The target is an acyl carrier protein from Verrucomicrobiota.

Target sequence: MPDSRLPRLQRIFRDVLDEPSLQLAEDFSTAAHPEWDSVVMVQIVLAVEQEFGCELEMAQVAEIKSVADILRCLP

Starting nanobody, numbered sequentially along its chain: QVQLVESGGGLAKPGGSLRLSCVATGTDSDYLVKGWYRQAPGKDRELVAEIFEDGETYYADSVKGRFTISRDDAKNAVYLQMSDLKSEDTAVYYCNIVKSVTEGEVLGLEEYWGQGTRVTVSS

Predicted structure:
Amino acid sequence: MPDSRLPRLQRIFRDVLDEPSLQLAEDFSTAAHPEWDSVVMVQIVLAVEQEFGCELEMAQVAEIKSVADILRCLP
Amino acid sequence: QVQLVESGGGLAKPGGSLRLSCVATGTDSDYLVKGWYRQAPGKDRELVAEIFEDGETYYADSVKGRFTISRDDAKNAVYLQMSDLKSEDTAVYYCNIVKSVTEGEVLGLEEYWGQGTRVTVSS
Repeated sequence: MPDSRLPRLQRIFRDVLDEPSLQLAEDFSTAAHPEWDSVVMVQIVLAVEQEFGCELEMAQVAEIKSVADILRCLP
Repeated sequence: QVQLVESGGGLAKPGGSLRLSCVATGTDSDYLVKGWYRQAPGKDRELVAEIFEDGETYYADSVKGRFTISRDDAKNAVYLQMSDLKSEDTAVYYCNIVKSVTEGEVLGLEEYWGQGTRVTVSS
């Protein structure tokens, strides 16, 4: 099955980072992208919860280092 | 060679309707999402509507209730029915197809874009 969650995350990241040409992949990480700071992390988590109808626990959010980590938190 | 060809743009009066079409050639019909974006003069390109391979749709708030996205997978096509057009809908409209790609076992996305079709809504 195609994984439509990644294009939804790309839209979210493009919006939050104000980078309409951003290309997302699973290995997109906080280590490689300092623009993904603590403020951006909060905005991304809120947008993810709204998009996917879920609630991420604080312990889950603390472990997010990459887009792959976000994908593992989704239903 | 992948090509996306948009058509259906043109001039409309406020309250009018247009139907945009986009047909893809040079690629199979597998996709994650197809969509329509628009770019007005002096503004950034914005998402208008998306349709996912499972049929789920998304609409920007500015077009909800007025625009409808649809598809014909046998023709490798995506459409945008625009109704109740307003001057703020004036823009170049681009179709977009997003496919998955794996590069070195990393899942990513590959995007294809059309050349755009101009829509002008004027009184």

All structures and binding effects described here are computed, not measured.

## Variant 1: E50->D, L109->E

In the starting binder, E50 forms a salt bridge with target R11, and L109 rests against target L6, P7 and Q10. The predicted consequence of replacing both is a large loss of binding, and no reliable pose emerges. A shorter acid may miss R11, and a charge may suit the L6/P7 surface poorly, but the two effects cannot be separated.

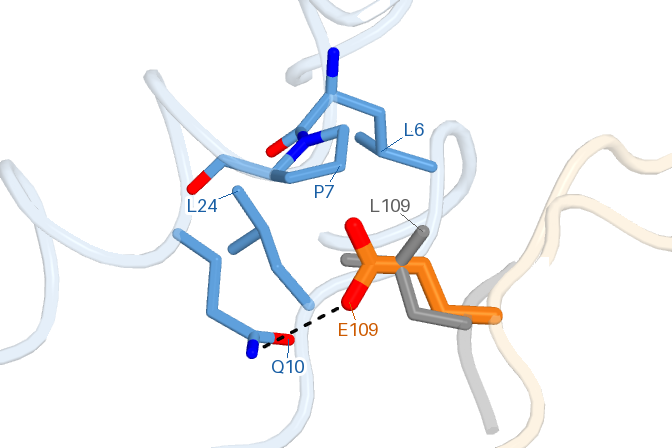
L109->E beside target L6, P7, Q10 and L24, with the old side chain gray, the new one orange and target residues blue. Throughout, dashed lines are the polar contacts of just the one model drawn; the text counts only contacts that most of the models share.

## Variant 2: E53->S, K99->R

Neither binder residue has a steady target contact. Against the starting design, the computed outcome is a gain, and both replacements are kept. S53 grazes target P2, R99 stays free of the target, and binder D44 now meets target P20. These small changes do not clearly explain the gain.

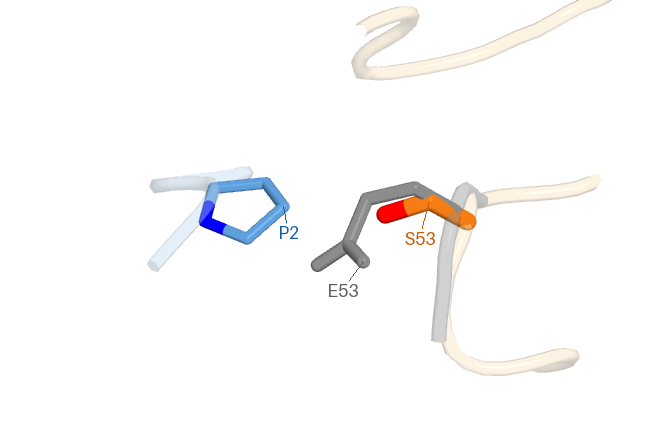
E53->S beside target P2.

## Variant 3: E56->D

Binder E56, in CDR2, pairs with target R8. With this replacement, the binder is predicted to bind better, so D56 is carried forward. The salt bridge persists, and the shorter side chain may give up less freedom in forming it.

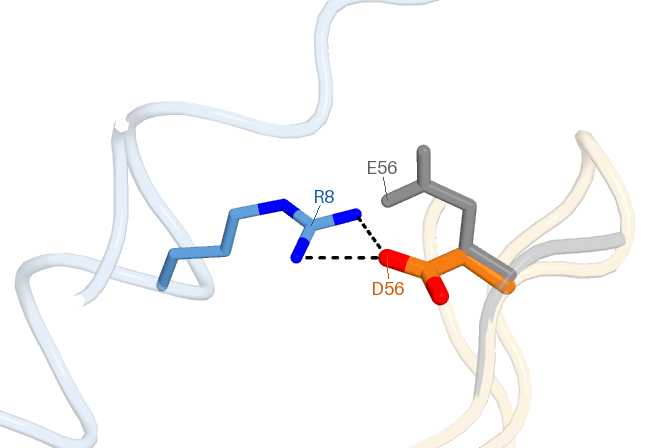
E56->D beside target R8.

## Variant 4: F52->Y, S100->L

Binder F52 lies against target S4, P7 and R8, while S100 has no steady partner. Modelled binding worsens, and the pair is dropped. Y52 hydrogen-bonds to target R11 but leaves P7, L100 brushes target L6, and binder D54 gains a salt bridge to R8. The contacts offer no clear reason for the loss.

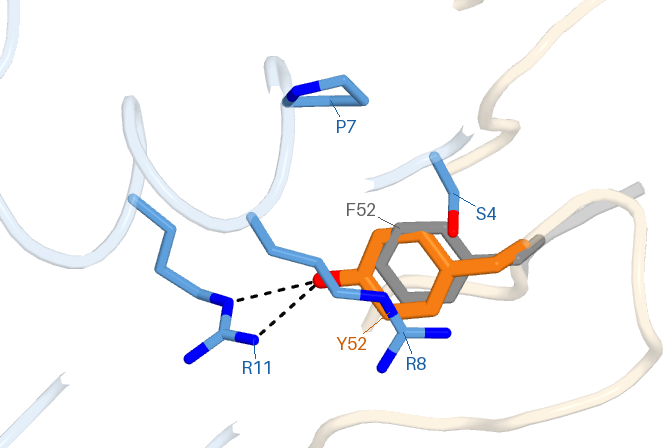
F52->Y among target S4, P7, R8 and R11.

## Variant 5: Y31->I, V33->A, V98->Q

Of these binder residues, only V33 steadily touches the target, at P7. All told, the variant is predicted to bind more weakly and is set aside. A33 still meets P7, I31 grazes target P2, Q98 hydrogen-bonds to target Q10, and binder D54 and D56 gain contacts with target R8. Added contacts evidently need not mean better predicted binding.

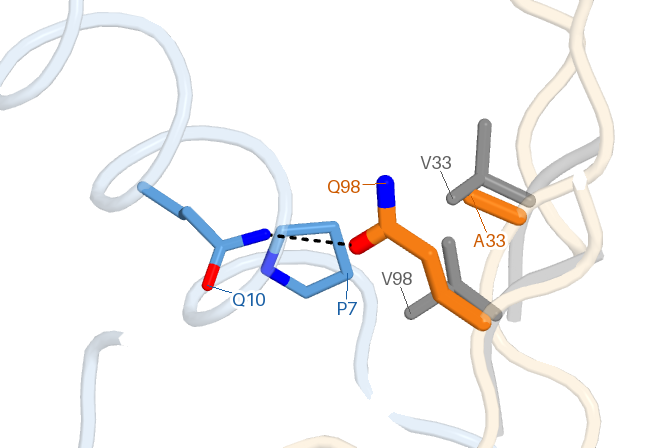
V33->A and V98->Q with target P7 and Q10.

## Variant 6: L107->F, G108->P, L109->M

In the binder's CDR3, L107 touches target L6 and E26 and hydrogen-bonds to E26 through its backbone. G108 skims target L6, L24 and A25, and L109 covers target L6, P7 and Q10. The replacements bring a large predicted loss, with no dependable pose. Proline may distort the loop, or the new side chains on either side may fit badly.

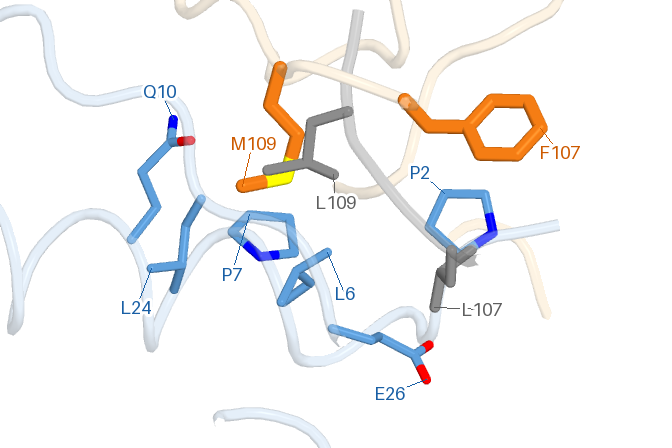
L109->M and L107->F near target L6, P7, Q10 and E26.

## Variant 7: L32->A, F52->Y, V98->Q

Binder L32 touches target P2 and P7, F52 covers target S4, P7 and R8, and V98 has no steady contact. Compared with the best design so far, the computed outcome is a gain, and all three are kept.

A32 retains P7. Y52 keeps the ring's packing and adds a hydrogen bond to target R11, while Q98 bonds to target Q10. Elsewhere, binder Y37 bonds to target R14, D54 and D56 gain contacts with R8, and D44 leaves target P20. Both F52->Y and V98->Q appeared in losing variants, so context seems to matter. Perhaps the smaller A32 lets the tyrosine settle against P7.

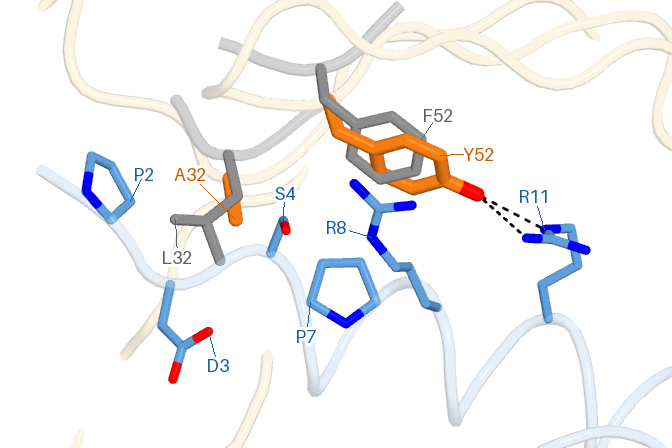
F52->Y and L32->A near target P2, S4, P7, R8 and R11.

## Variant 8: E50->G, L109->F

Binder E50 pairs with target R11, and L109 sits on target L6, P7 and Q10. With both replaced, the binder is expected to bind far worse, and no convincing pose is found. Glycine removes the charge that the salt bridge needs, and phenylalanine may be too bulky. Either could be responsible.

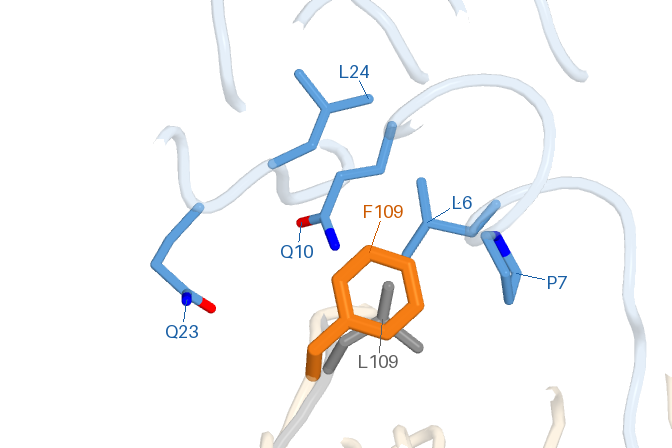
L109->F near target L6, P7, Q10, Q23 and L24.

## Variant 9: S53->L, L107->A, G108->L

Binder S53 now touches target P2 and hydrogen-bonds to its backbone. L107 contacts target L6 and E26, and G108 skims target L6, L24 and A25. The predicted verdict is worsened binding. L53 touches P2 without the hydrogen bond, A107 keeps its E26 contacts but loses L6, and L108 leans on A25. Losing the serine hydroxyl or the glycine's flexibility may contribute, though no replacement is isolated.

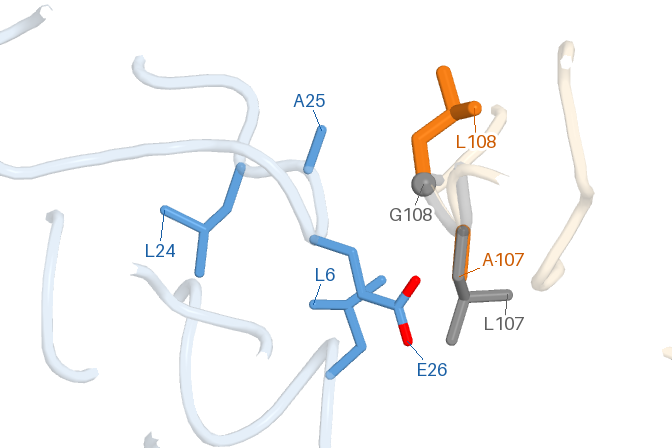
L107->A and G108->L with target L6, L24, A25 and E26.

## Variant 10: Y52->I

Binder Y52 spans target S4, P7 and R8 and hydrogen-bonds to R11. This variant is predicted to bind much more weakly. I52 reaches only S4, which suggests that a short, branched side chain cannot cover this stretch of helix as a broad aromatic ring does.

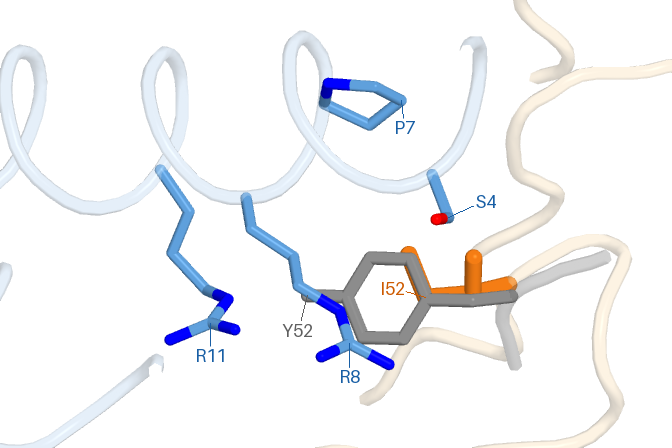
Y52->I among target S4, P7, R8 and R11.

## Variant 11: D28->I

Binder D28, in CDR1, has no steady target contact. Replacing it makes essentially no difference to modelled binding, so D28 stays. I28 also finds no partner, probably because it lies outside the interface. Binder A32 shifts from target P7 to P2 and S4, and binder Y52 and D56 lose some packing, without apparent cost.

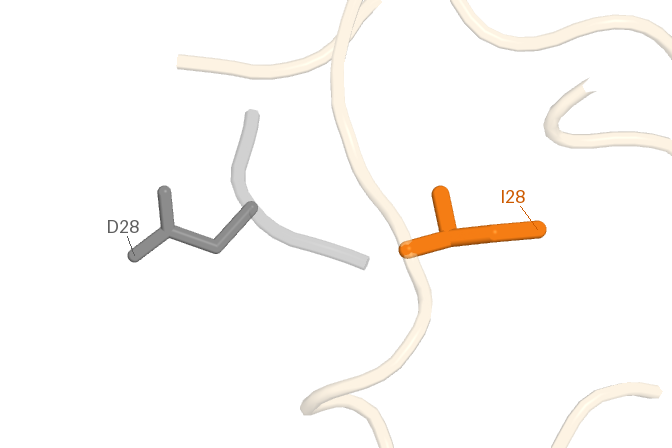
D28->I, with the old binder laid onto the new pose and no target residue close enough to draw.

## Variant 12: S53->N, L109->F

Binder S53 holds the backbone of target P2, and L109 lies on target L6, P7 and Q10. Relative to the best design so far, the computed outcome is a large loss. N53 leaves P2 and only grazes target D3 and S4, while F109 keeps leucine's partners. Binder A32 loses P7, and D54 gains a hydrogen bond to S4. The lost hold on P2 may matter, as may a poor fit of the ring, which variant 8 shares.

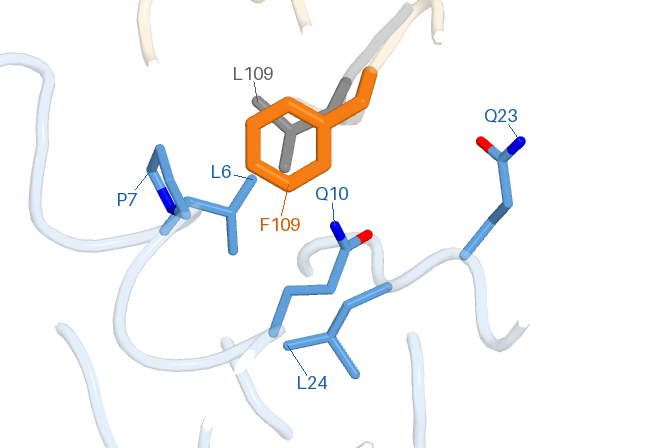
L109->F beside target L6, P7, Q10, Q23 and L24.

## Variant 13: L107->V

Binder L107 touches target L6 and E26, with backbone hydrogen bonds to the latter. With valine here, the binder is expected to bind about equally well, and L107 stays. V107 loses L6 but keeps the packing and the backbone-to-backbone bond with E26, so the main chain may matter more here than side-chain reach.

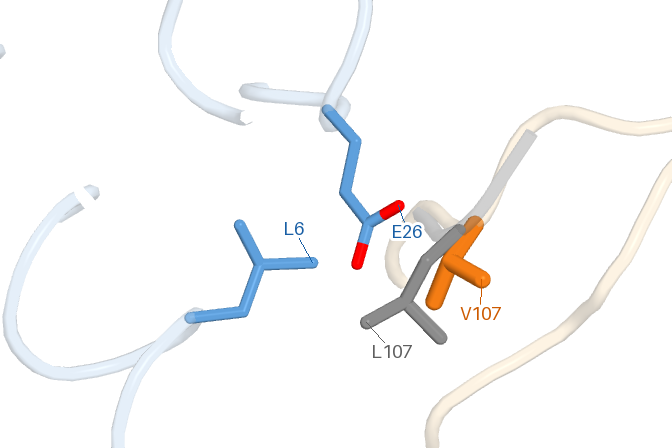
L107->V with target L6 and E26.

## Variant 14: V106->I

Binder V106 rests against target D27. Predicted binding holds steady, and V106 is retained. I106 meets the same residue, so its extra carbon seems to add nothing useful.

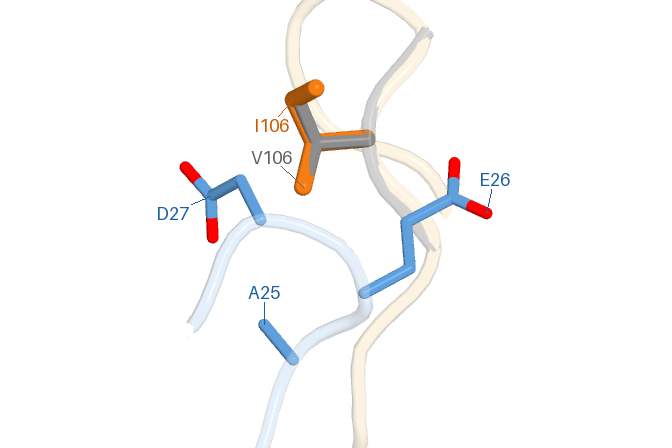
V106->I near target A25, E26 and D27.

## Variant 15: Y52->F, L109->K

Binder Y52 covers target S4, P7 and R8 and bonds to R11, while L109 covers target L6, P7 and Q10. Overall, the variant is predicted to bind far more weakly, and its pose is uncertain. Earlier designs tolerate F52, so a charged lysine on a largely nonpolar patch is the likelier cause, although the lost hydroxyl may contribute.

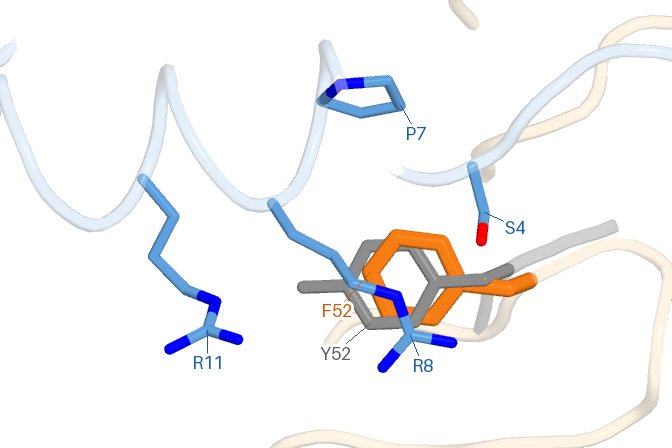
Y52->F near target S4, P7, R8 and R11, with the variant laid onto the earlier design's pose.

## Variant 16: Q98->A

Binder Q98 hydrogen-bonds to target Q10. The replacement has no appreciable effect on computed binding, and Q98 stays. A98 makes no steady contact, binder D56 loses its packing against target R8, and binder E111 loses a hydrogen bond to target Q23. The Q10 bond therefore appears dispensable.

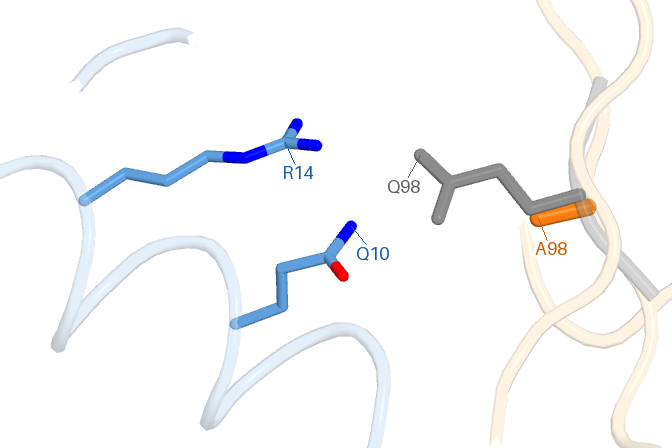
Q98->A with target Q10 and R14.

## Variant 17: D30->L, V106->Y

Binder D30 grazes target P2, and V106 touches target D27. Against the best design so far, the predicted outcome is a loss. L30 has no steady contact, and Y106 still meets D27. Binder A32 and Y52 lose target P7, and S53 loses its packing against P2, hinting that one or both replacements disturb how the binder sits.

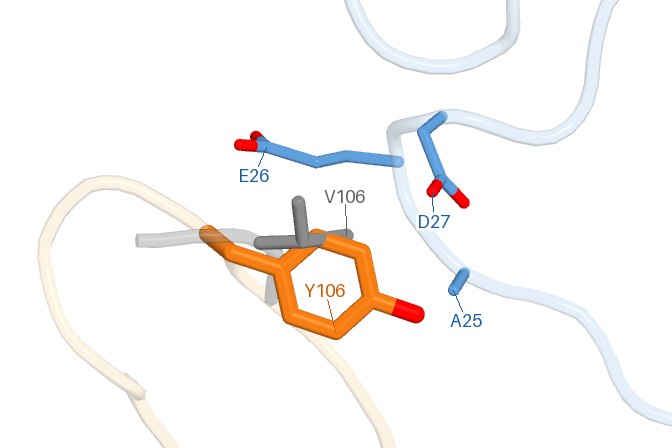
V106->Y near target A25, E26 and D27.

## Variant 18: V33->A, E105->G

Binder V33 touches target P7, and E105 lightly brushes target E26. With both replacements, the binder is predicted to bind better, and both are kept. The new residues have the same contacts, while binder Y37 loses its bond to target R14. Removing an acid near target E26 and D27 may ease repulsion, but the contacts do not establish this, and A33 may also help.

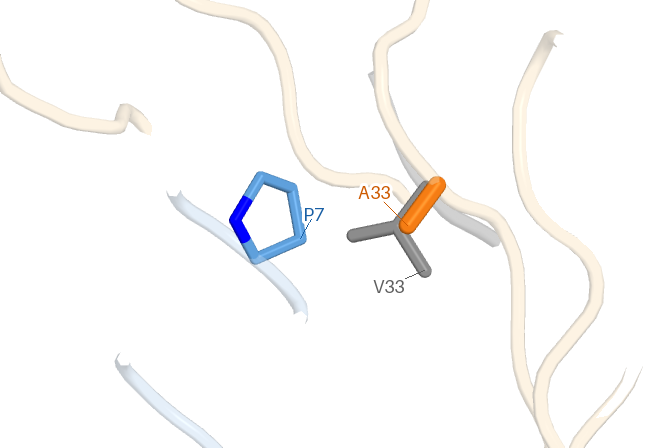
V33->A beside target P7.

## Variant 19: S100->L

Binder S100 only just reaches target D3. Modelled binding improves, and the replacement is kept. L100 settles against target D3 and L6, plausibly extending the nonpolar cover over L6. The same replacement only brushed L6 in variant 4, which lost, so its value seems to depend on the surrounding residues.

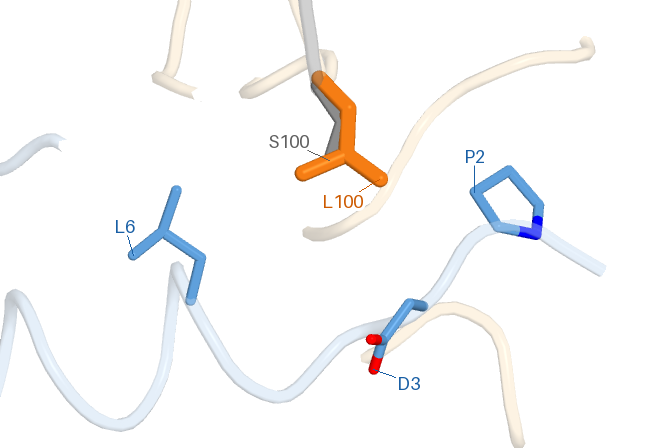
S100->L near target P2, D3 and L6.

## The resulting design

Variant 19 is the best overall and is predicted to bind far better than the start. It carries L32->A, V33->A, F52->Y, E53->S, E56->D, V98->Q, K99->R, S100->L and E105->G.

Final sequence: QVQLVESGGGLAKPGGSLRLSCVATGTDSDYAAKGWYRQAPGKDRELVAEIYSDGDTYYADSVKGRFTISRDDAKNAVYLQMSDLKSEDTAVYYCNIQRLVTEGGVLGLEEYWGQGTRVTVSS

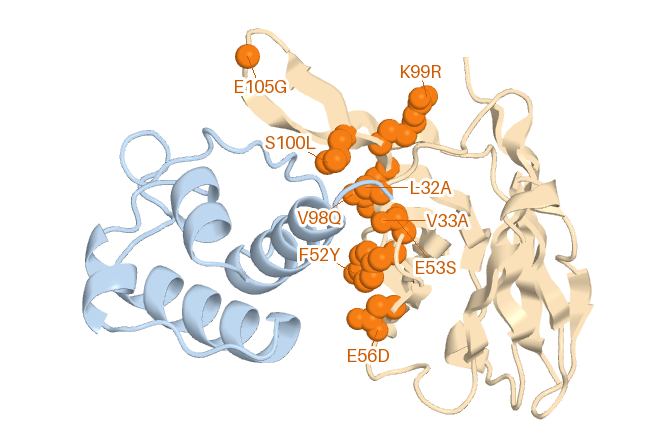
The final complex, with the target pale blue, the binder pale orange and side chains that differ from the start as orange spheres.

## What this target wants

The predictions favor acids facing the arginines of the target's helix: binder D54 and D56 at R8, E50 at R11, and E111 at R14. They also favor an aromatic ring at binder position 52, where tyrosine can bond to R11, and a small hydrogen-bonding serine at 53 beside target P2.

Around target L6 and P7, the favored binder side chains are nonpolar, with leucines at 100 and 109 and small alanines at 32 and 33. The backbone of binder residue 107 pairs with target E26, and either leucine or valine serves there, as does valine or isoleucine at 106.

The predictions argue most directly against trading the ring at 52 for isoleucine. They also discourage disturbing binder E50, S53, G108 or L109. Every variant that replaces L109 shows a large predicted loss, although each carries at least one other replacement.